The starting design was a helical minibinder of 68 residues, set against an SMI1/KNR4 family protein from Pseudomonadota.

Target sequence: MSMIYTYANAPASAADIQAMCEQLGLPATCWLGGFWAAHNGAMLNDLVVIYATDDIAERNQTYDVGTSFPDHVSVGDDSGGRLILMPKSGAPRFHLLDAGDPFIEDADVFDSLEALVAYVVSED

Starting binder: RRLTRKERRELAARAFEEIRRSPDPSEVEELVAKYFDSETLRRAAIRDYRRFPDDTAEELFARHYGRR

A model of the two together, with the target as the first chain:
Amino acid sequence: MSMIYTYANAPASAADIQAMCEQLGLPATCWLGGFWAAHNGAMLNDLVVIYATDDIAERNQTYDVGTSFPDHVSVGDDSGGRLILMPKSGAPRFHLLDAGDPFIEDADVFDSLEALVAYVVSED
Amino acid sequence: RRLTRKERRELAARAFEEIRRSPDPSEVEELVAKYFDSETLRRAAIRDYRRFPDDTAEELFARHYGRR
Repeated sequence: MSMIYTYANAPASAADIQAMCEQLGLPATCWLGGFWAAHNGAMLNDLVVIYATDDIAERNQTYDVGTSFPDHVSVGDDSGGRLILMPKSGAPRFHLLDAGDPFIEDADVFDSLEALVAYVVSED
Repeated sequence: RRLTRKERRELAARAFEEIRRSPDPSEVEELVAKYFDSETLRRAAIRDYRRFPDDTAEELFARHYGRR
């Protein structure tokens, strides 16, 4: 089943993408940079949120991601207490992990946003 | 007994509503502990409450669960 955008913001500027990737320690050519070039934040299937360039730093700060997972960034959440973590290396792996679990190896891992969204939707 | 995502959202919405209705902000930790089932989510809820004092309960819920 295809991903359905509950909402999708306008594209981020290349300057905003570059600045935020630099701040987060991500290569600008990573998956998230590409996502922001199409949609500066979005919600999929009423459940999965990908953060905008002006929200992501504050959300990562609020969830203590830098402390718990210094080699990952939370790019979004499932609207139900799980974070979506991606490696700072830019590898296109999506780790779905309970926000209270400090062990990245407990995550469900997906090779695409579509697979993660399908999984989250199927659980209910 | 693990709560479903829908149940966690319902509890979070009630949590922020009760927090904003309370005349005593010192009760926030007790209210948060009542409704959120992980330490990280509880800390996040308290942090959002303190950072955004003018947000309504609905706005805090949307911020916490990313509905913007």

Below, target residues are always labelled as such, and all others belong to the binder. On helix 1, R5 and R8 formed salt bridges with target D124 and D98, while R9 hydrogen-bonded to the backbone of target S79. Helix 3 laid T40, L41 and A44 against target Y63, G81 and A99, and paired R43, R47, D48 and R51 with charges between target E58 and D64. Helix 4 added contacts through R63 and Y65.

All structures and changes in binding here were computed, not measured. Each design was made from the current lead and compared with it, and its swaps were kept only if it did better.

## Design 1: K6R + H64Y + Y65F

With K6R + H64Y + Y65F, the binder was expected to bind less tightly than the starting design. K6 on helix 1 had only grazed target D124. On helix 4, H64 had brushed target R59 and Y63, and Y65 had rested on target S79 and G80. The swaps enlarged one ring and took the hydroxyl off the next, but no reliable pose emerged to show which change mattered.

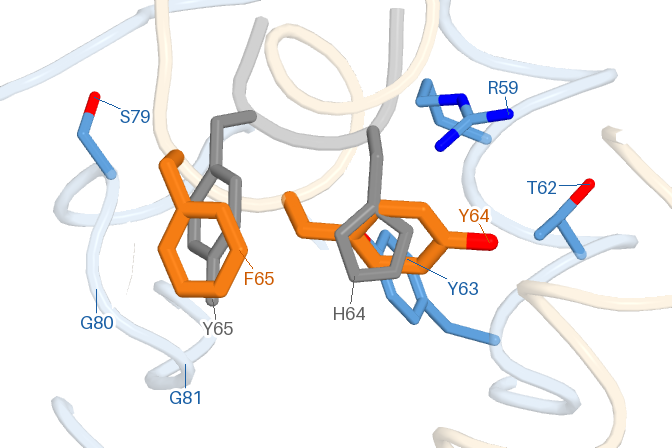
H64Y + Y65F laid onto the earlier pose near target R59, Y63, S79 and G80, with old side chains gray, new ones orange and target residues blue. Throughout, dashed lines are the polar contacts of just the one model drawn; some don't hold up in repeat predictions, and the text doesn't count them.

## Design 2: R9A

When R9A was made, predicted binding went down. Alanine cannot supply the side-chain hydrogen bond that reached from helix 1 to the backbone of target S79. That is a plausible cause, although the variant could not be placed with confidence.

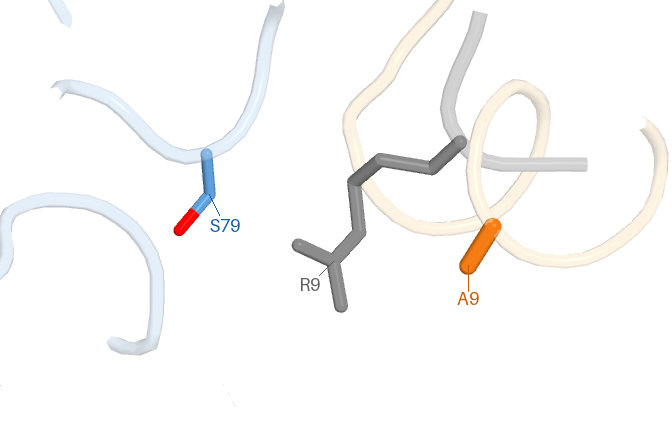
R9A beside target S79.

## Design 3: R47K

R47K was predicted to favor complex formation, and this design became the current lead. Like the arginine before it, the lysine on helix 3 hydrogen-bonded to the backbone of target Q61 and T62, lay against target T62 and paired with target D64. Either positive side chain suits backbone carbonyls and a nearby acid, so the contacts did not explain the gain.

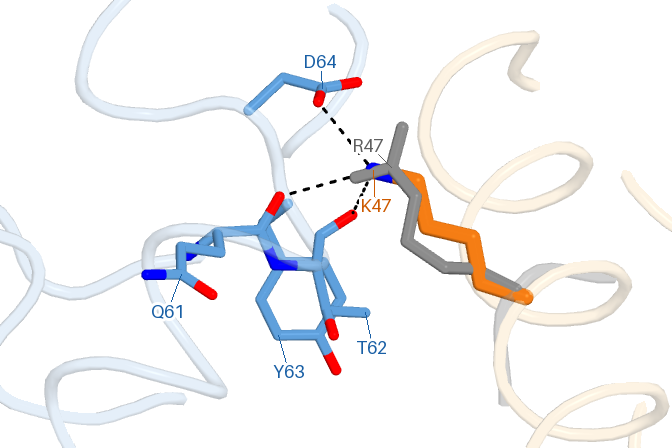
R47K among target Q61, T62, Y63 and D64.

## Design 4: R51L + G66L

For modelled binding, R51L + G66L was strongly detrimental. R51 on helix 3 had made a salt bridge with target E58 and a hydrogen bond to target T62, and leucine can do neither. G66, in a loop, had scarcely met target M43 and S79, but replacing a glycine can restrict the backbone. Either swap could have contributed, and no dependable pose was found.

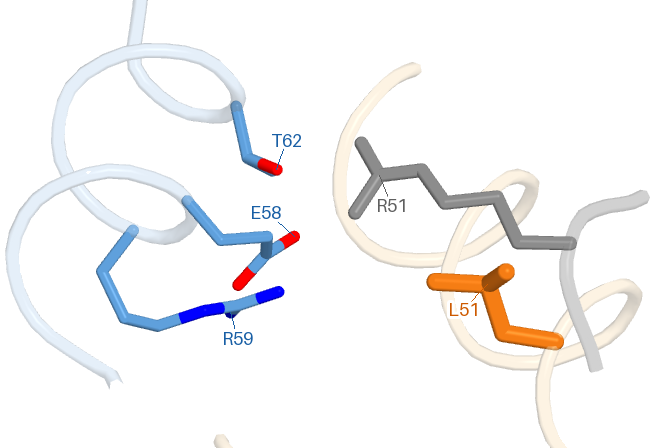
R51L near target E58, R59 and T62.

## Design 5: R8V + A44K

After R8V + A44K, the binder was predicted to bind far more loosely. Valine removed the charge that had paired with target D98, while lysine put a long, charged chain where a methyl group had sat against target Y63. The new pose was uncertain, leaving both lost pairing and crowding as possible causes.

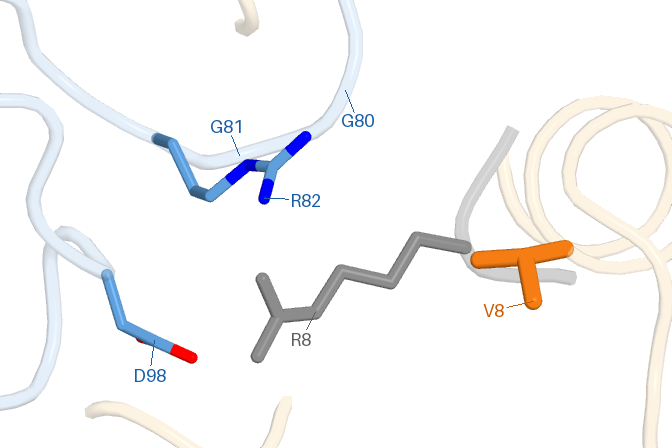
R8V laid onto the earlier pose near target G80, G81, R82 and D98.

## Design 6: R5F + H64F

R5F + H64F gave what was expected to be a much poorer binder than the current lead. R5 had lain along target L47, D78 and G80, bonding to the backbone of target D78 and pairing with target D124. In the current lead, H64 hydrogen-bonded to target R59 and Y63. Phenylalanine offers none of these polar interactions, which may be why no convincing pose appeared.

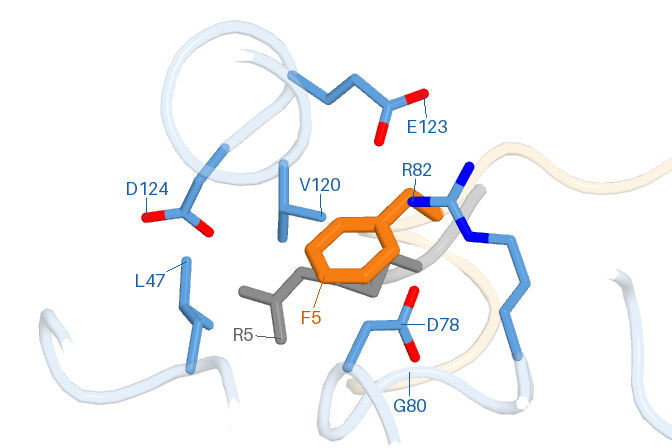
R5F near target L47, D78, G80 and D124.

## Design 7: R5G

With R5G, the binder was expected to bind far less tightly. This swap isolated position 5, removing both the chain that packed against the target and the charge that met target D124. The variant had no trustworthy pose, but the result suggested that R5 anchored helix 1.

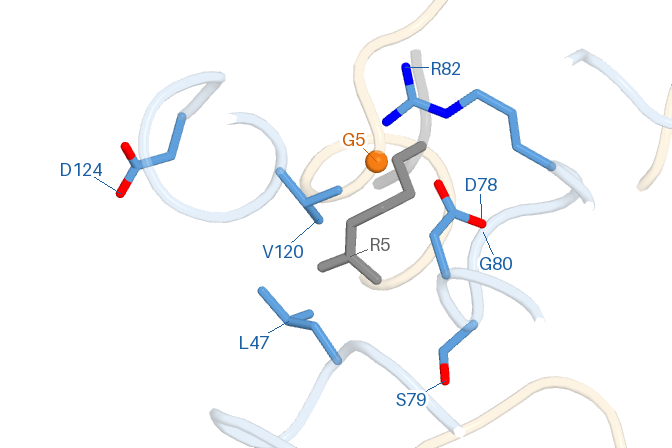
R5G near target L47, D78, G80 and D124.

## Design 8: R9L + S38T + D48Q

When R9L + S38T + D48Q was made, computed binding fell sharply. Leucine could not keep the hydrogen bond to target S79, and loop residue S38 had only skimmed target A99 and G100. Neutralizing D48 could have eased repulsion from target E58, but it also gave up a salt bridge with target R59. No firm pose emerged, and the three effects could not be separated.

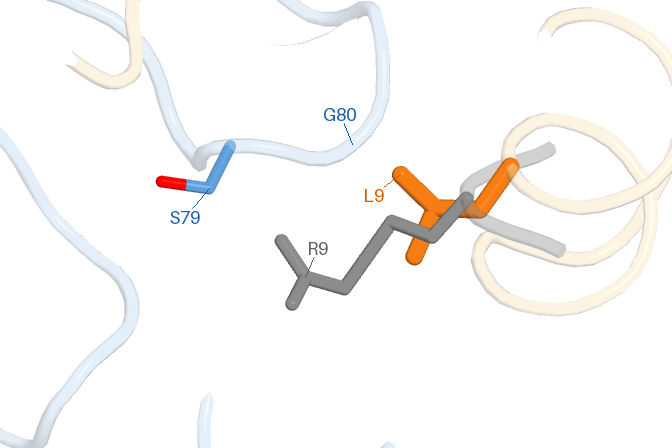
R9L beside target S79 and G80.

## Design 9: F52H

F52H was predicted to strongly disfavor complex formation. Neither residue at this loop position held a steady contact with the target. Elsewhere, R5 lost its salt bridge with target D124 and H64 its hydrogen bond to target Y63, while Y65 gained a backbone hydrogen bond to target S79 and R68 met target Y7. Any effect therefore seemed indirect.

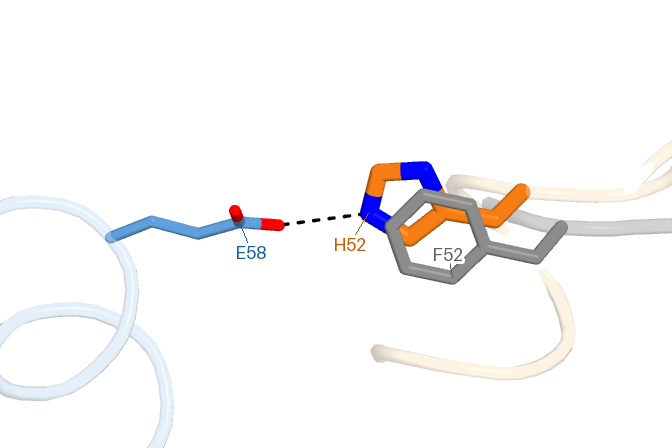
F52H with target E58.

## Design 10: A33E + H64S

For predicted binding, A33E + H64S was highly beneficial, and both swaps joined R47K in the current lead. Position 33 on helix 2 had no lasting target contact before or after. S64 kept the hydrogen bonds to target R59 and Y63 without the histidine's packing. L41 also lost its packing against target A99, and Y65 against target S79. A small polar residue may fit position 64 more easily, but the contacts did not account for so large a gain, and neither swap was tested alone.

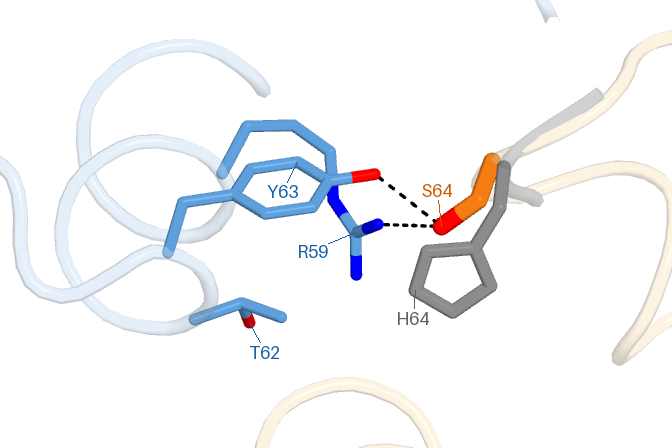
H64S near target R59, T62 and Y63.

## Design 11: R63D

After R63D, the binder was expected to bind much more loosely. R63 on helix 4 had made a backbone hydrogen bond to target R59, which aspartate could in principle retain. Reversing the charge near an acid-rich target is a likelier explanation, though there was no reliable pose to check it against.

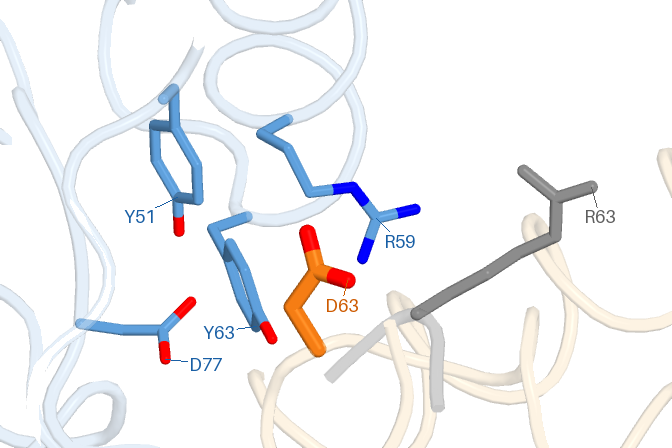
R63D laid onto the earlier pose near target Y51, R59, Y63 and D77.

## Design 12: R5M

R5M gave a far poorer predicted binder than the current lead. Methionine is long and flexible enough to imitate arginine's packing on target L47, D78 and G80, but cannot form a salt bridge with target D124. Its placement was uncertain. Together with the glycine and phenylalanine variants, it suggested that position 5 needed charge as well as length.

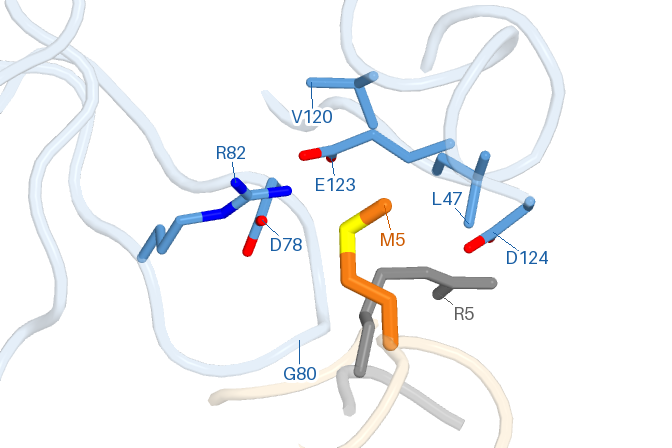
R5M near target L47, D78, G80 and D124.

## Design 13: T40S + S64L

With T40S + S64L, the binder was expected to bind much less tightly. T40 had packed against target Y63 and A99 and bonded to the latter's backbone. Serine, one methyl group smaller, left target Y63 and bonded to the backbone of target G81 instead. L64 lost the hydrogen bonds to target R59 and Y63. The binder shifted, and although R5 gained salt bridges with target D78 and E123, R8 and R9 let go of target D98 and S79. The new contacts apparently did not repay the losses.

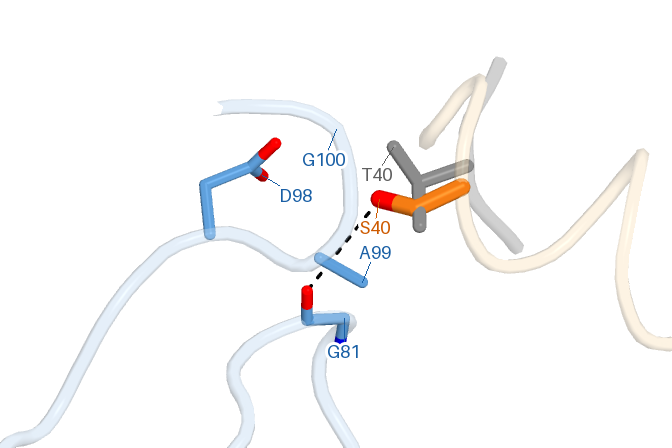
T40S near target G81, D98, A99 and G100, with the old binder laid onto the new pose.

## Design 14: K47D + S64Y + Y65F

When K47D + S64Y + Y65F was made, predicted binding dropped steeply. Aspartate put a negative charge where lysine had paired with target D64, tyrosine added bulk beside target R59 and Y63, and the ring on target G80 lost its hydroxyl. Repulsion and crowding were both plausible, but the complex could not be modelled confidently.

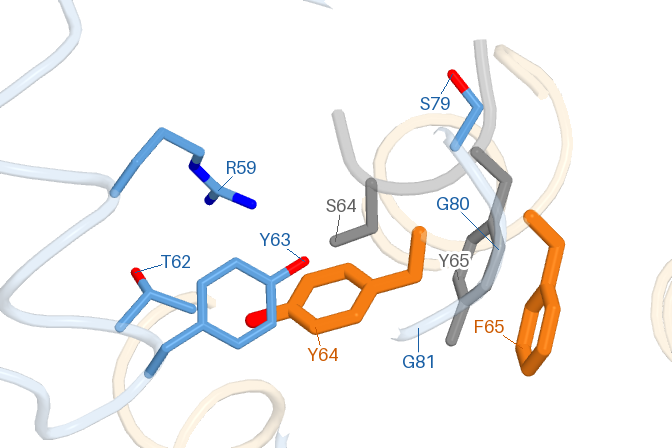
S64Y + Y65F laid onto the earlier pose near target R59, Y63, S79 and G80.

## Design 15: R50E + F52H

R50E + F52H was predicted to favor complex formation, and both swaps entered the current lead. F52 had just brushed target E58, and neither H52 nor position 50 on helix 3 touched the target consistently. Between them, R51 gained a hydrogen bond to target Q61, which may have helped. Since F52H alone had fared far worse in an earlier lead, its effect seemed to depend on R50E or on the swaps adopted in between.

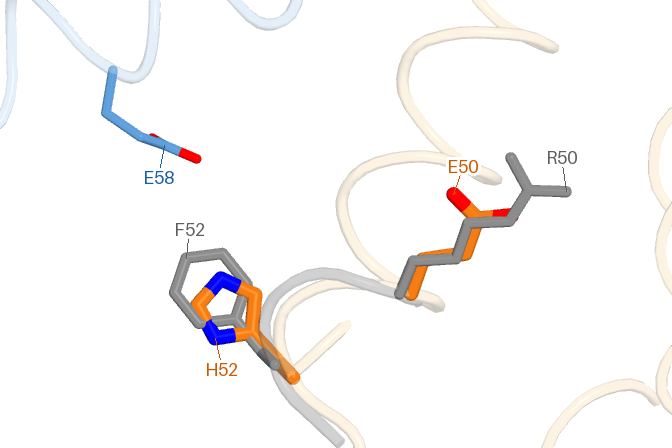
R50E + F52H with target E58.

## Design 16: K6L + A44L

For computed binding, K6L + A44L was severely detrimental. Both leucines found new packing, L6 on target D46 and L44 on target A99 as well as Y63. However, the binder moved, T40 picked up target G81 and D98, and R8 and R9 lost target D98 and S79. As with A44K, extra bulk may have disturbed a close fit, though neither swap at position 44 was made alone.

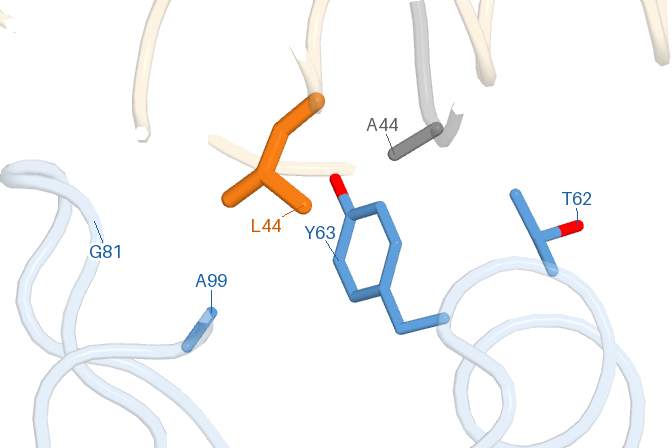
A44L near target T62, Y63, G81 and A99.

## Design 17: S26A + R42Q + F61V

After S26A + R42Q + F61V, the binder was predicted to bind tighter, and it became the current lead. These positions, on helices 2, 3 and 4 respectively, made no steady target contact before or after. Elsewhere, R5 gained packing on target S79, R8 a hydrogen bond to the backbone of target G80, and R68 a salt bridge with target D46. R9 released target S79, and S64 lost its bond to target R59. The swaps may together have adjusted how the helices presented their side chains.

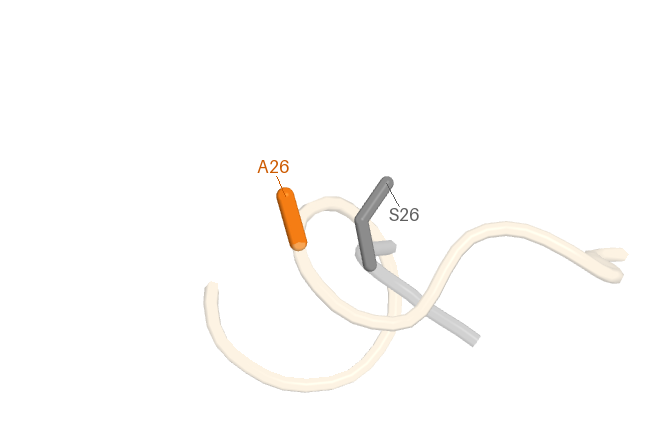
S26A, with no target residue close enough to be drawn.

## Design 18: K6G + K47E + R68K

K6G + K47E + R68K was modelled as a poorer binder than the current lead. K6 had had little contact to lose, although glycine can weaken a helix. E47 only grazed target Q61 and T62, giving up lysine's hydrogen bonds and its salt bridge with target D64, and K68 in the terminal loop did not hold target D46. R43 also lost target D64, and T40 left target Y63. These losses presumably outweighed new hydrogen bonds from H52 and S64 to target E58 and R59.

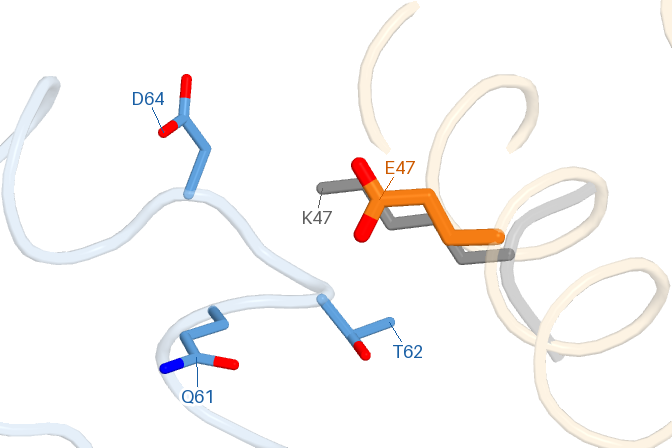
K47E near target Q61, T62 and D64.

## The best design and what the target wants

Design 17 was the best overall, carrying S26A + A33E + R42Q + R47K + R50E + F52H + F61V + H64S. It was predicted to bind far better than the start, with a confidently modelled interface.

Final binder: RRLTRKERRELAARAFEEIRRSPDPAEVEELVEKYFDSETLQRAAIKDYERHPDDTAEELVARSYGRR

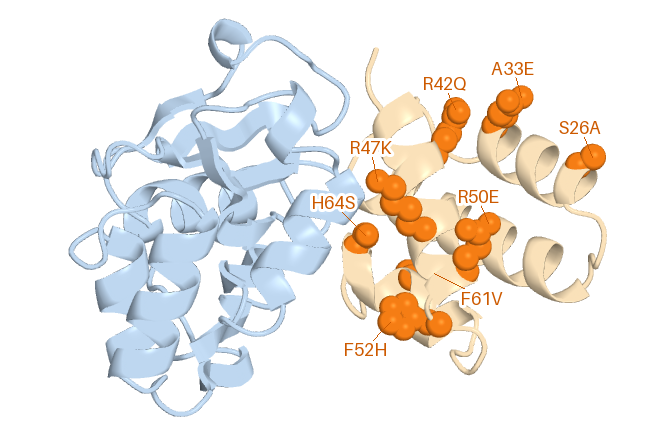
The whole final complex, with the target pale blue, the binder pale orange and side chains that differ from the start as orange spheres.

The predictions favored long, positive side chains facing the target's acids. The evidence was clearest for arginine at position 5, against target D124, and lysine at 47, against target D64. In the final pose, R2 and R8 also paired with target D98, R43 with target D64, R51 with target E58 and R68 with target D46, while D48 met target R59. Arginine was much preferred to aspartate at 63. It also beat alanine at 9, although that contact was absent by the end.

Around target Y63, the predictions favored designs with small residues: threonine at 40, alanine at 44 and a hydrogen-bonding serine at 64, with L41 and Y65 covering target G81 and G80. These preferences were less certain, since they rested on combined swaps or on the pose alone. Groups of swaps outside the interface could also help.

The predictions argued against removing the charge at 5, placing acids at 47 or 63, and adding bulk at 44 or 64. They did not favor extra hydrophobic packing when it came at the cost of established salt bridges and hydrogen bonds.